Interviewer: The target is an AhpD family alkylhydroperoxidase from Actinomycetes: MATDHAHAGFDVPAGSDPLGRPVDGSLLGKFIGAAFDGCTSCQDAHLTILVQDAPTTARLVELACVGVQQAMGGLPANLTDLASSDPSSREFRLLVAAGLHEGNDVMWARCAEMAPVERRAAANTAADLLVGLMS

The starting nanobody, numbered sequentially along its chain, is: QVQLVESGGGMVQPGGSLRLSCAASGFRFRSYIMSWVRRAPGKGPEWVSYIYPGGKRKLYADSVKGRFTISRDNAKNTLYLQMNSLKPEDTALYYCARQNFLGNDDLYWGQGTQVTVSS

Here is the predicted structure of the unmutated complex.
Amino acid sequence: MATDHAHAGFDVPAGSDPLGRPVDGSLLGKFIGAAFDGCTSCQDAHLTILVQDAPTTARLVELACVGVQQAMGGLPANLTDLASSDPSSREFRLLVAAGLHEGNDVMWARCAEMAPVERRAAANTAADLLVGLMS
Amino acid sequence: QVQLVESGGGMVQPGGSLRLSCAASGFRFRSYIMSWVRRAPGKGPEWVSYIYPGGKRKLYADSVKGRFTISRDNAKNTLYLQMNSLKPEDTALYYCARQNFLGNDDLYWGQGTQVTVSS
Repeated sequence: MATDHAHAGFDVPAGSDPLGRPVDGSLLGKFIGAAFDGCTSCQDAHLTILVQDAPTTARLVELACVGVQQAMGGLPANLTDLASSDPSSREFRLLVAAGLHEGNDVMWARCAEMAPVERRAAANTAADLLVGLMS
Repeated sequence: QVQLVESGGGMVQPGGSLRLSCAASGFRFRSYIMSWVRRAPGKGPEWVSYIYPGGKRKLYADSVKGRFTISRDNAKNTLYLQMNSLKPEDTALYYCARQNFLGNDDLYWGQGTQVTVSS
């Protein structure tokens, strides 16, 4: 029995790595599209590729932050507080705190320093936020 | 090529209802905030309503709250505006507009559909 998992992608605003590495907008669009449709198997398949791509992961985190700022008029403290018991991953909060307090280029650099498992946690939080905002 | 085609306008008495439609093509409809904008005679554009990609989050101008309902069908690439309890001040050319979800606010507008509310 074959189920069609062909998800329409998402158009993602262009973004660039301050360090000049390429950002894969097509992969972002596929990942966000799968998350938007609630297909966890396709979301996870794209995520396995995404976590090896630090600049693309950083762009995903950046998009989530832009979306939250637009919706709420700023970044809530629970998304930058490293000691928080908030459901957002600690890895996501680390990156957001770096961007807010040290600069966007530092956030992108810190994302590149993370292991793939840490980028996975941050990306999952970013996807959850974006899907909620896109509802 | 982006296209937005509005329809469903017409003449109606105060208290009446109309349903506007907007057929979208040439872009990934589900990725965008869609909106209705109206332009009354001699006035600039006024945002009427916004709807987010998932179709659940909706915003309305105070002047239309409780009377107008925005909706979208992502499978059909179509935006709707149900307008109830229409008033003479709702008389305007109504445009379907596309907005970026994140980033720059590049607006694409259709040709508009005329709504006239008079006795």

Designer: The structures are modeled, and every binding effect is a prediction drawn from them, not a measurement.

Interviewer: What is the expected affinity change for the nanobody's Arg30Tyr+Phe101Tyr variant?

Designer: A large decrease. In the starting binder, Arg30 of CDR1 forms a salt bridge with target Asp37, hydrogen bonds to the target's Ala8 backbone, and lies against its Phe10 and Phe36. Binder Phe101, in CDR3, touches target Leu133 and Met134. The tyrosines remove a charge at one site and add a hydroxyl at the other, but the variant cannot be placed reliably, and either could be responsible.

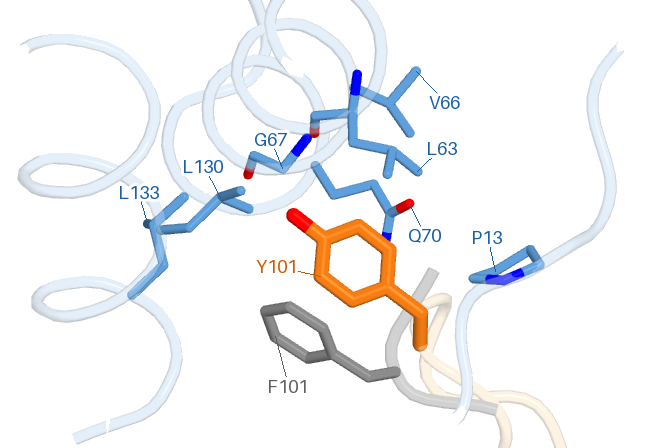
Phe101Tyr laid onto the earlier pose near target Leu63, Leu130 and Leu133, with the old side chain gray, the new one orange and target residues blue. Each close-up shows one of several predicted models, with close polar atoms joined by dashes; the text follows the consensus of the predictions, so the two can differ.

Interviewer: Judge the Gly54Trp variant: does predicted binding drop?

Designer: Yes, it drops sharply. Binder Gly54, in CDR2, makes a backbone-to-backbone hydrogen bond with target Met134. There is no dependable model of the tryptophan's contacts, but such a close approach probably needs a small or flexible residue.

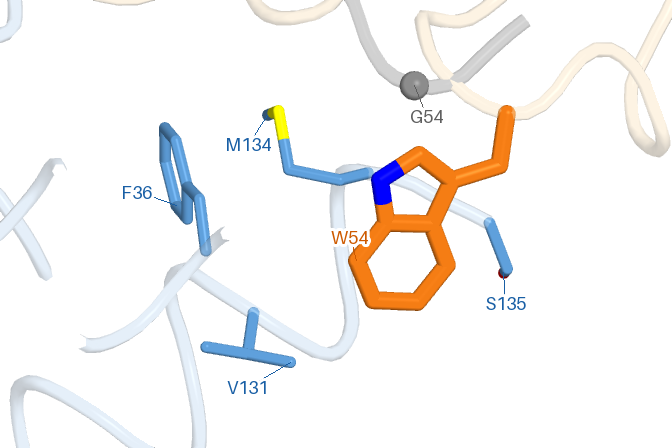
Gly54Trp with target Phe36, Met134 and Ser135.

Interviewer: Classify the computed effect of Arg30Ile+Phe101Trp on binding as increased, decreased or unchanged.

Designer: Greatly decreased. Isoleucine cannot replace the arginine's salt bridge to target Asp37, and tryptophan needs more room than the phenylalanine beside target Leu133 and Met134. The variant's placement is uncertain, and the two effects cannot be separated.

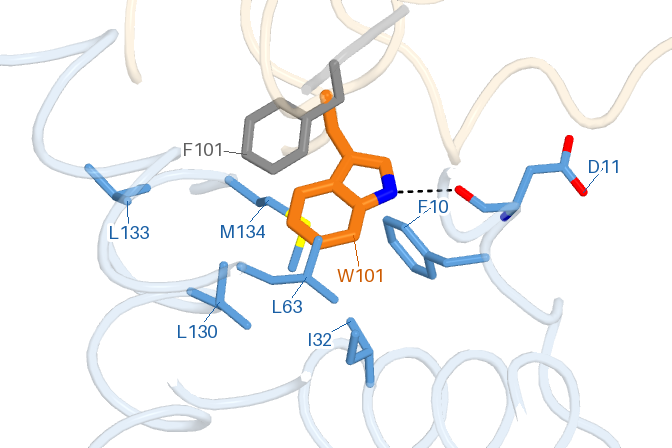
Phe101Trp with target Phe10, Leu63, Leu133 and Met134.

Interviewer: What affinity change is expected from Arg28Thr+Arg30Leu?

Designer: A steep decrease. Binder Arg28, also in CDR1, rests on target Gly9 and pairs with target Asp11. The substitutions remove the charges behind both that salt bridge and the one to target Asp37. No convincing complex emerges, though that does not show that both arginines are needed.

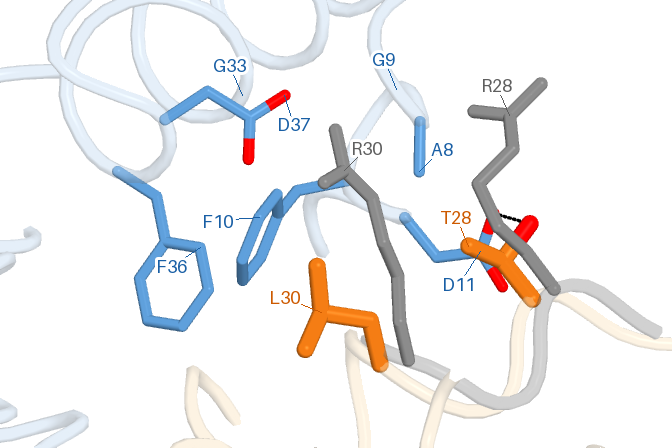
Arg28Thr+Arg30Leu with target Gly9, Asp11, Phe36 and Asp37.

Interviewer: Does modeled binding drop with Arg30Lys+Tyr32Asn+Leu102Val?

Designer: Yes, a long way. Binder Tyr32, in CDR1, hydrogen bonds to target Asp11, while binder Leu102, in CDR3, sits against target Pro13, Leu63 and Leu130. Their shorter replacements may not reach, and lysine keeps the arginine's charge without its branched hydrogen-bonding head. Without a trustworthy pose, all three remain suspects.

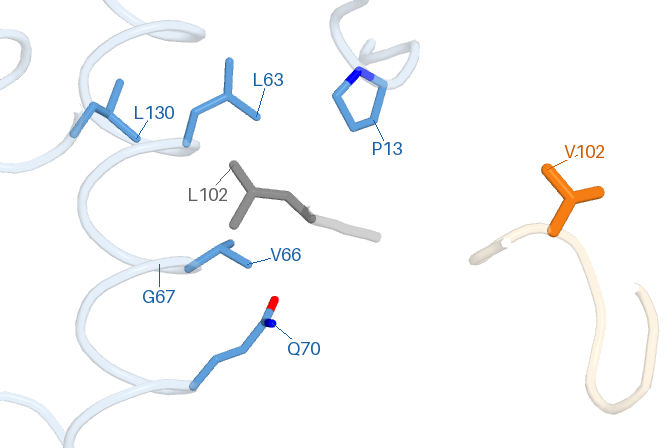
Leu102Val laid onto the earlier pose, with target Pro13, Leu63 and Leu130.

Interviewer: How would you classify predicted binding for Tyr32Leu+Lys56Asn+Phe101Val?

Designer: Much decreased. Leucine has no hydroxyl for target Asp11, and valine offers less surface to target Leu133 and Met134. Binder Lys56, in CDR2, touches target Ser135 and bonds to it through the backbone, which asparagine could in principle still do. The new contacts are too uncertain to apportion the loss.

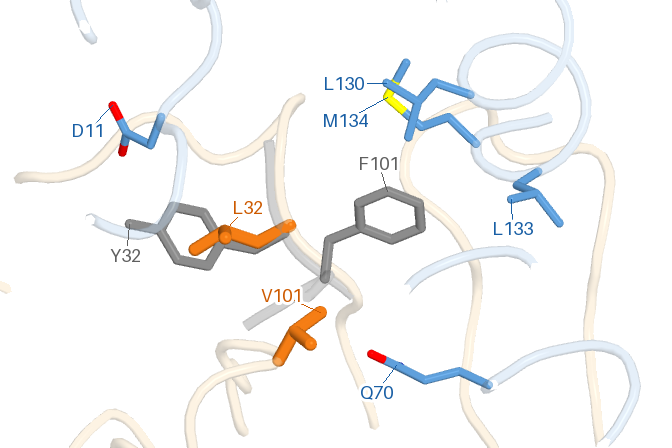
Tyr32Leu+Phe101Val laid onto the earlier pose, with target Asp11, Leu133 and Met134.

Interviewer: What is the expected affinity change for Arg30His+Tyr52Thr+Gly54Ser?

Designer: A decrease. Histidine is shorter than arginine and mostly neutral, so it is probably a poorer partner for target Asp37. Binder Tyr52, in CDR2, only grazes the target's last three residues, and serine adds a side chain where the glycine meets target Met134. The pose is unresolved, as is each substitution's share.

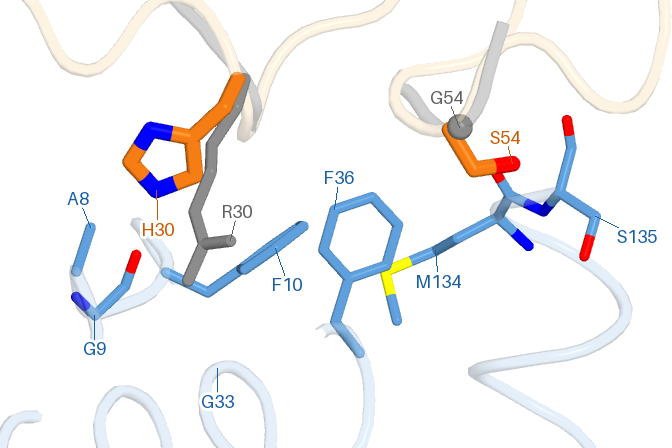
Arg30His+Gly54Ser laid onto the earlier pose, with target Phe10, Phe36 and Met134.

Interviewer: Judge Tyr32Leu alone: does predicted binding drop?

Designer: Yes, it drops heavily, so the starting design remains the running best. The tyrosine both leans on target Asp11 and hydrogen bonds to it. This substitution alone leaves no reliable pose, which suggests that a purely hydrophobic side chain cannot do that job.

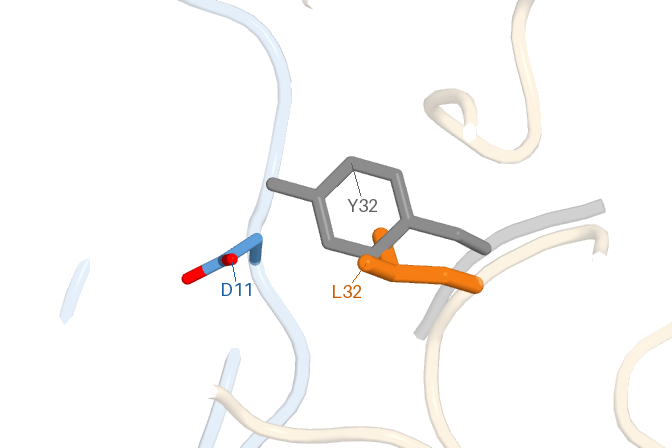
Tyr32Leu with target Asp11.

Interviewer: With Arg28Lys+Pro53Gln, is computed binding increased, decreased or unchanged?

Designer: Increased, and both substitutions enter the running best. Lysine keeps the salt bridge to target Asp11 and now lies against that residue instead of target Gly9. In CDR2, the proline touches target Phe10 and Met134, whereas glutamine touches target Phe36 and Met134 and adds a backbone hydrogen bond to the latter. Meanwhile, binder Arg30 loses contact with target Phe36, and binder Phe101 with target Leu133. Freeing the backbone from proline's ring may help, but neither substitution is tested alone.

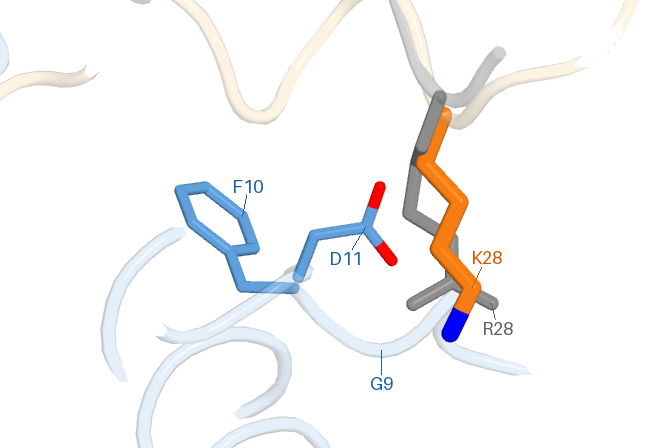
Arg28Lys with target Gly9, Phe10 and Asp11.

Interviewer: On that background, what affinity change is expected for Arg30His?

Designer: A decrease. Histidine keeps the contacts with target Ala8 and Phe10 and even adds a hydrogen bond to the target's Gly9 backbone. However, the salt bridge to target Asp37 disappears. The charge pair appears to be worth more than the extra hydrogen bond.

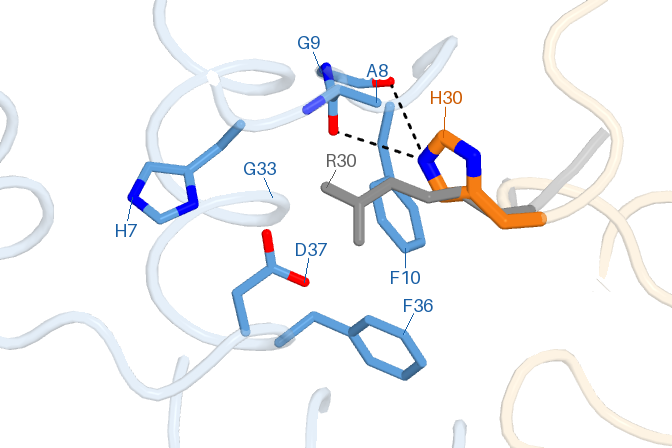
Arg30His with target Ala8, Gly9, Phe10 and Asp37.

Interviewer: Does predicted binding drop for Arg30Trp+Tyr32Arg?

Designer: Yes, severely. Tryptophan gives up the charge facing target Asp37. Arginine could in principle pair with target Asp11 in the tyrosine's place, but no credible pose supports that. Moving the positive charge along CDR1 does not seem to preserve its role.

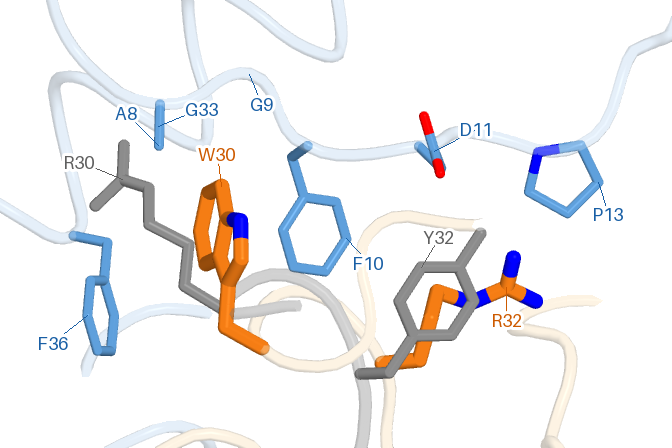
Arg30Trp+Tyr32Arg with target Phe10, Asp11 and Phe36.

Interviewer: Classify the modeled effect of Phe101Met on binding.

Designer: Increased, so it joins the running best. Just before this substitution, the phenylalanine rests only on target Leu130. Methionine reaches target Phe10, Pro13, Ile32, Leu63 and Met134. Its flexible, unbranched chain probably fits this hydrophobic patch better than a rigid ring. Binder Lys28 also gains a hydrogen bond to the target's Gly9 backbone, and binder Asn104 meets target Gln70.

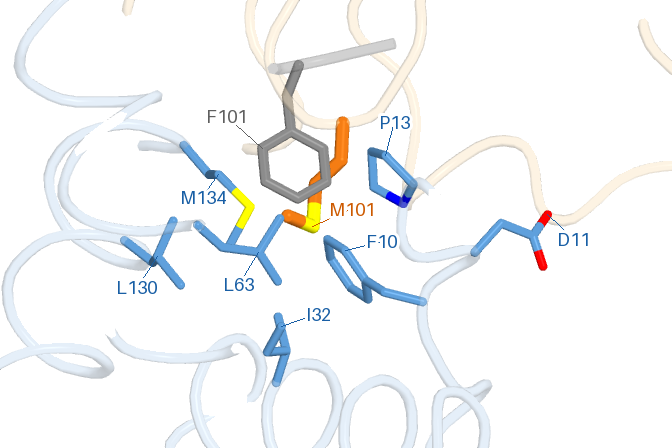
Phe101Met with target Phe10, Pro13, Ile32, Leu63 and Met134.

Interviewer: What is the expected affinity change for Lys28Thr+Ser31Gly+Gly103Asp?

Designer: An increase, and all three carry forward. Threonine gives up the salt bridge to target Asp11, keeps the bond to the target's Gly9 backbone, and settles against target Ala8 and Phe10. Also in CDR1, glycine loses the serine's bond to the target's Asp11 backbone and only brushes target Phe10. In CDR3, aspartate contacts target Pro13, where the former glycine merely skims target Gln70.

The neighbors shift too. Binder Asn100 now bonds to the target's Asp11 backbone, binder Gly55 bonds to target Ser135, and binder Arg30 trades packing against target Ala8 for target Phe36. Binder Tyr52 and Arg57 lose contacts with target Met134 and Leu133, respectively. The gain may reflect this overall resettling, and no single substitution can take the credit.

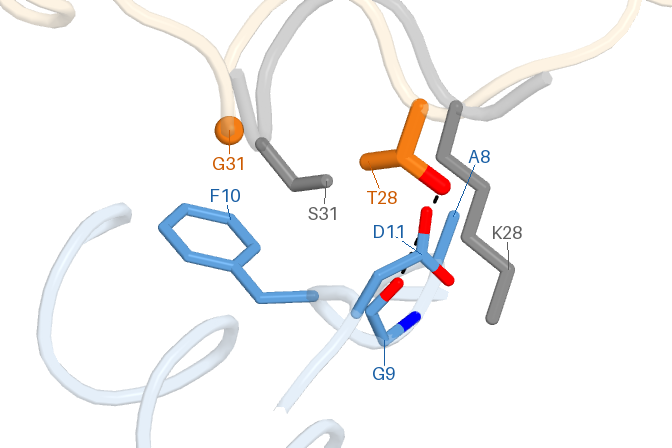
Lys28Thr+Ser31Gly with target Ala8, Gly9, Phe10 and Asp11.

Interviewer: Judge Arg30Gly+Gly31Ser+Gln53Pro: does computed binding drop?

Designer: Yes, it falls far below the running best. Serine and proline restore starting residues, with proline displacing the glutamine that meets target Phe36 and Met134. Glycine removes the side chain that reaches target Asp37. The variant has no well-defined pose to distinguish these effects.

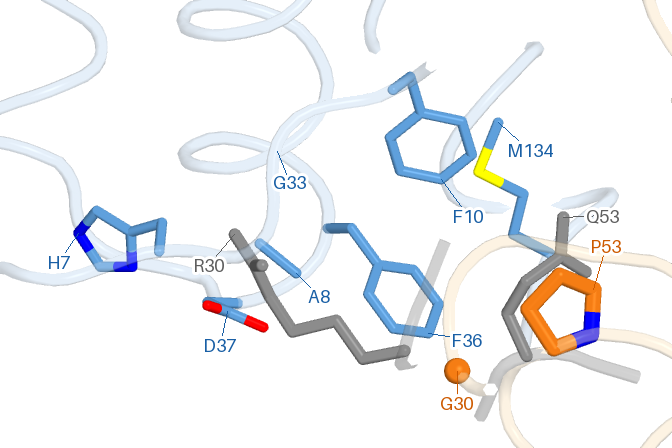
Arg30Gly+Gln53Pro with target Phe10, Phe36, Asp37 and Met134.

Interviewer: And for Arg30Gly alone, is predicted binding increased, decreased or unchanged?

Designer: Strongly decreased. Glycine has nothing to replace the arginine's salt bridge to target Asp37 or its packing against target Phe10 and Phe36, and the complex becomes uncertain. Histidine's milder loss, on an earlier background, suggests that packing and hydrogen bonding matter alongside charge.

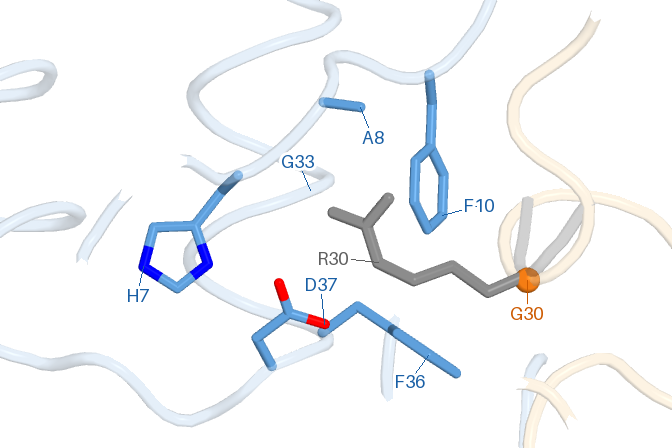
Arg30Gly laid onto the earlier pose, with target Ala8, Phe10, Phe36 and Asp37.

Interviewer: What affinity change do you expect for Gly55Val?

Designer: A decrease. This CDR2 glycine makes a backbone hydrogen bond with Ser135, the target's last residue. Valine loses the bond and hardly reaches that serine, perhaps because its branched side chain restricts the turn. A new contact between binder Leu102 and target Leu130 does not compensate.

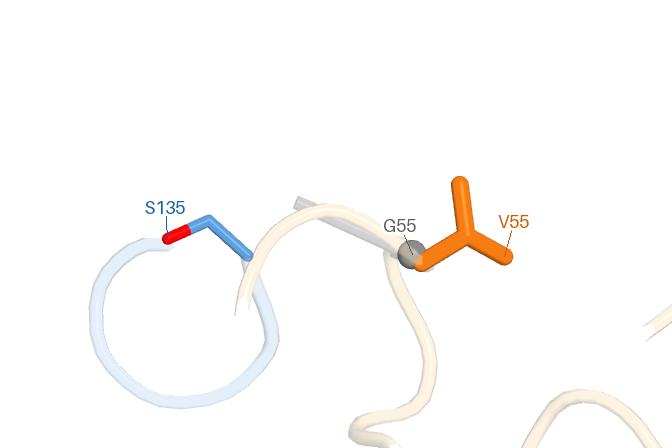
Gly55Val with target Ser135.

Interviewer: Does modeled binding drop with Arg30Tyr+Asp103Pro?

Designer: Yes, by a wide margin. Tyrosine cannot form the salt bridge to target Asp37, and proline may distort CDR3 where the aspartate meets target Pro13. With no secure pose and the arginine also gone, proline's own effect is unknown.

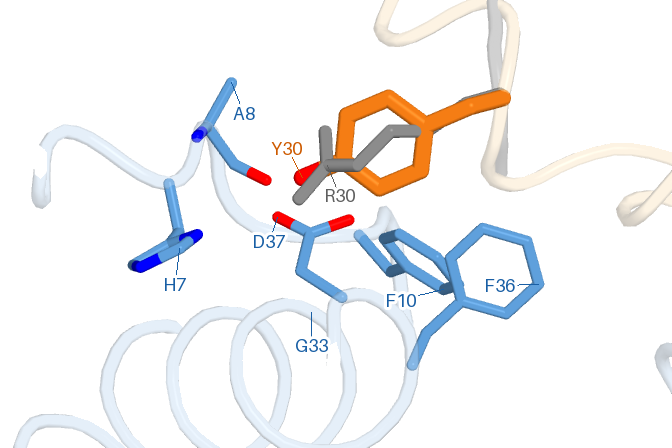
Arg30Tyr laid onto the earlier pose, with target Phe10, Phe36 and Asp37.

Interviewer: Which design ranks best overall?

Designer: The one carrying Arg28Thr+Ser31Gly+Pro53Gln+Phe101Met+Gly103Asp. Its predicted binding is far better than the starting design's, and its interface is modeled with confidence.

Its sequence is: QVQLVESGGGMVQPGGSLRLSCAASGFTFRGYIMSWVRRAPGKGPEWVSYIYQGGKRKLYADSVKGRFTISRDNAKNTLYLQMNSLKPEDTALYYCARQNMLDNDDLYWGQGTQVTVSS

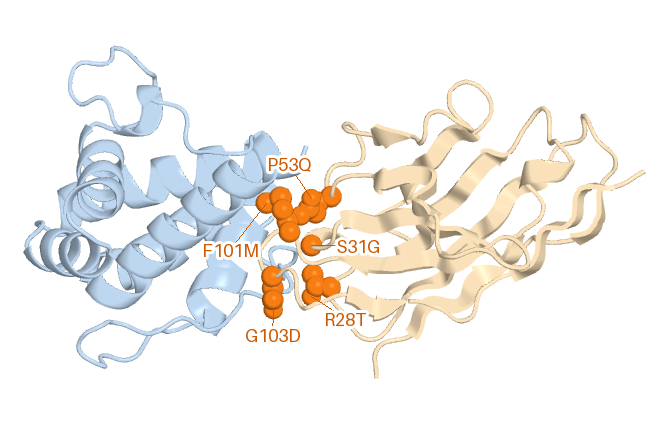
The whole final complex, with the target pale blue, the binder pale orange and the side chains that differ from the start as orange spheres.

Interviewer: What does this target want from a binder?

Designer: In CDR1, the predictions favor arginine at position 30, pairing with target Asp37 and lying against target Phe10 and Phe36, and tyrosine at 32, hydrogen bonding to target Asp11. Binder position 28 need not be charged: threonine serves there, at least alongside glycine at 31 and aspartate at 103.

In CDR2, they favor backbone hydrogen bonds from binder positions 53 through 57 to target Met134 and Ser135, with glutamine at 53 and glycines at 54 and 55.

In CDR3, they favor a flexible hydrophobic methionine at 101, although its partners vary between models and in the final one are target Leu133 and Met134. Binder Leu102 covers target Pro13 and Leu63, while binder Asn100 and Asn104 hydrogen bond to the target's Asp11 backbone and Gln70, though none of these three is varied alone.

The clearest things the predictions disfavor are replacing binder Arg30, trading binder Tyr32 for a purely hydrophobic residue, and putting bulky side chains at binder positions 54 or 55.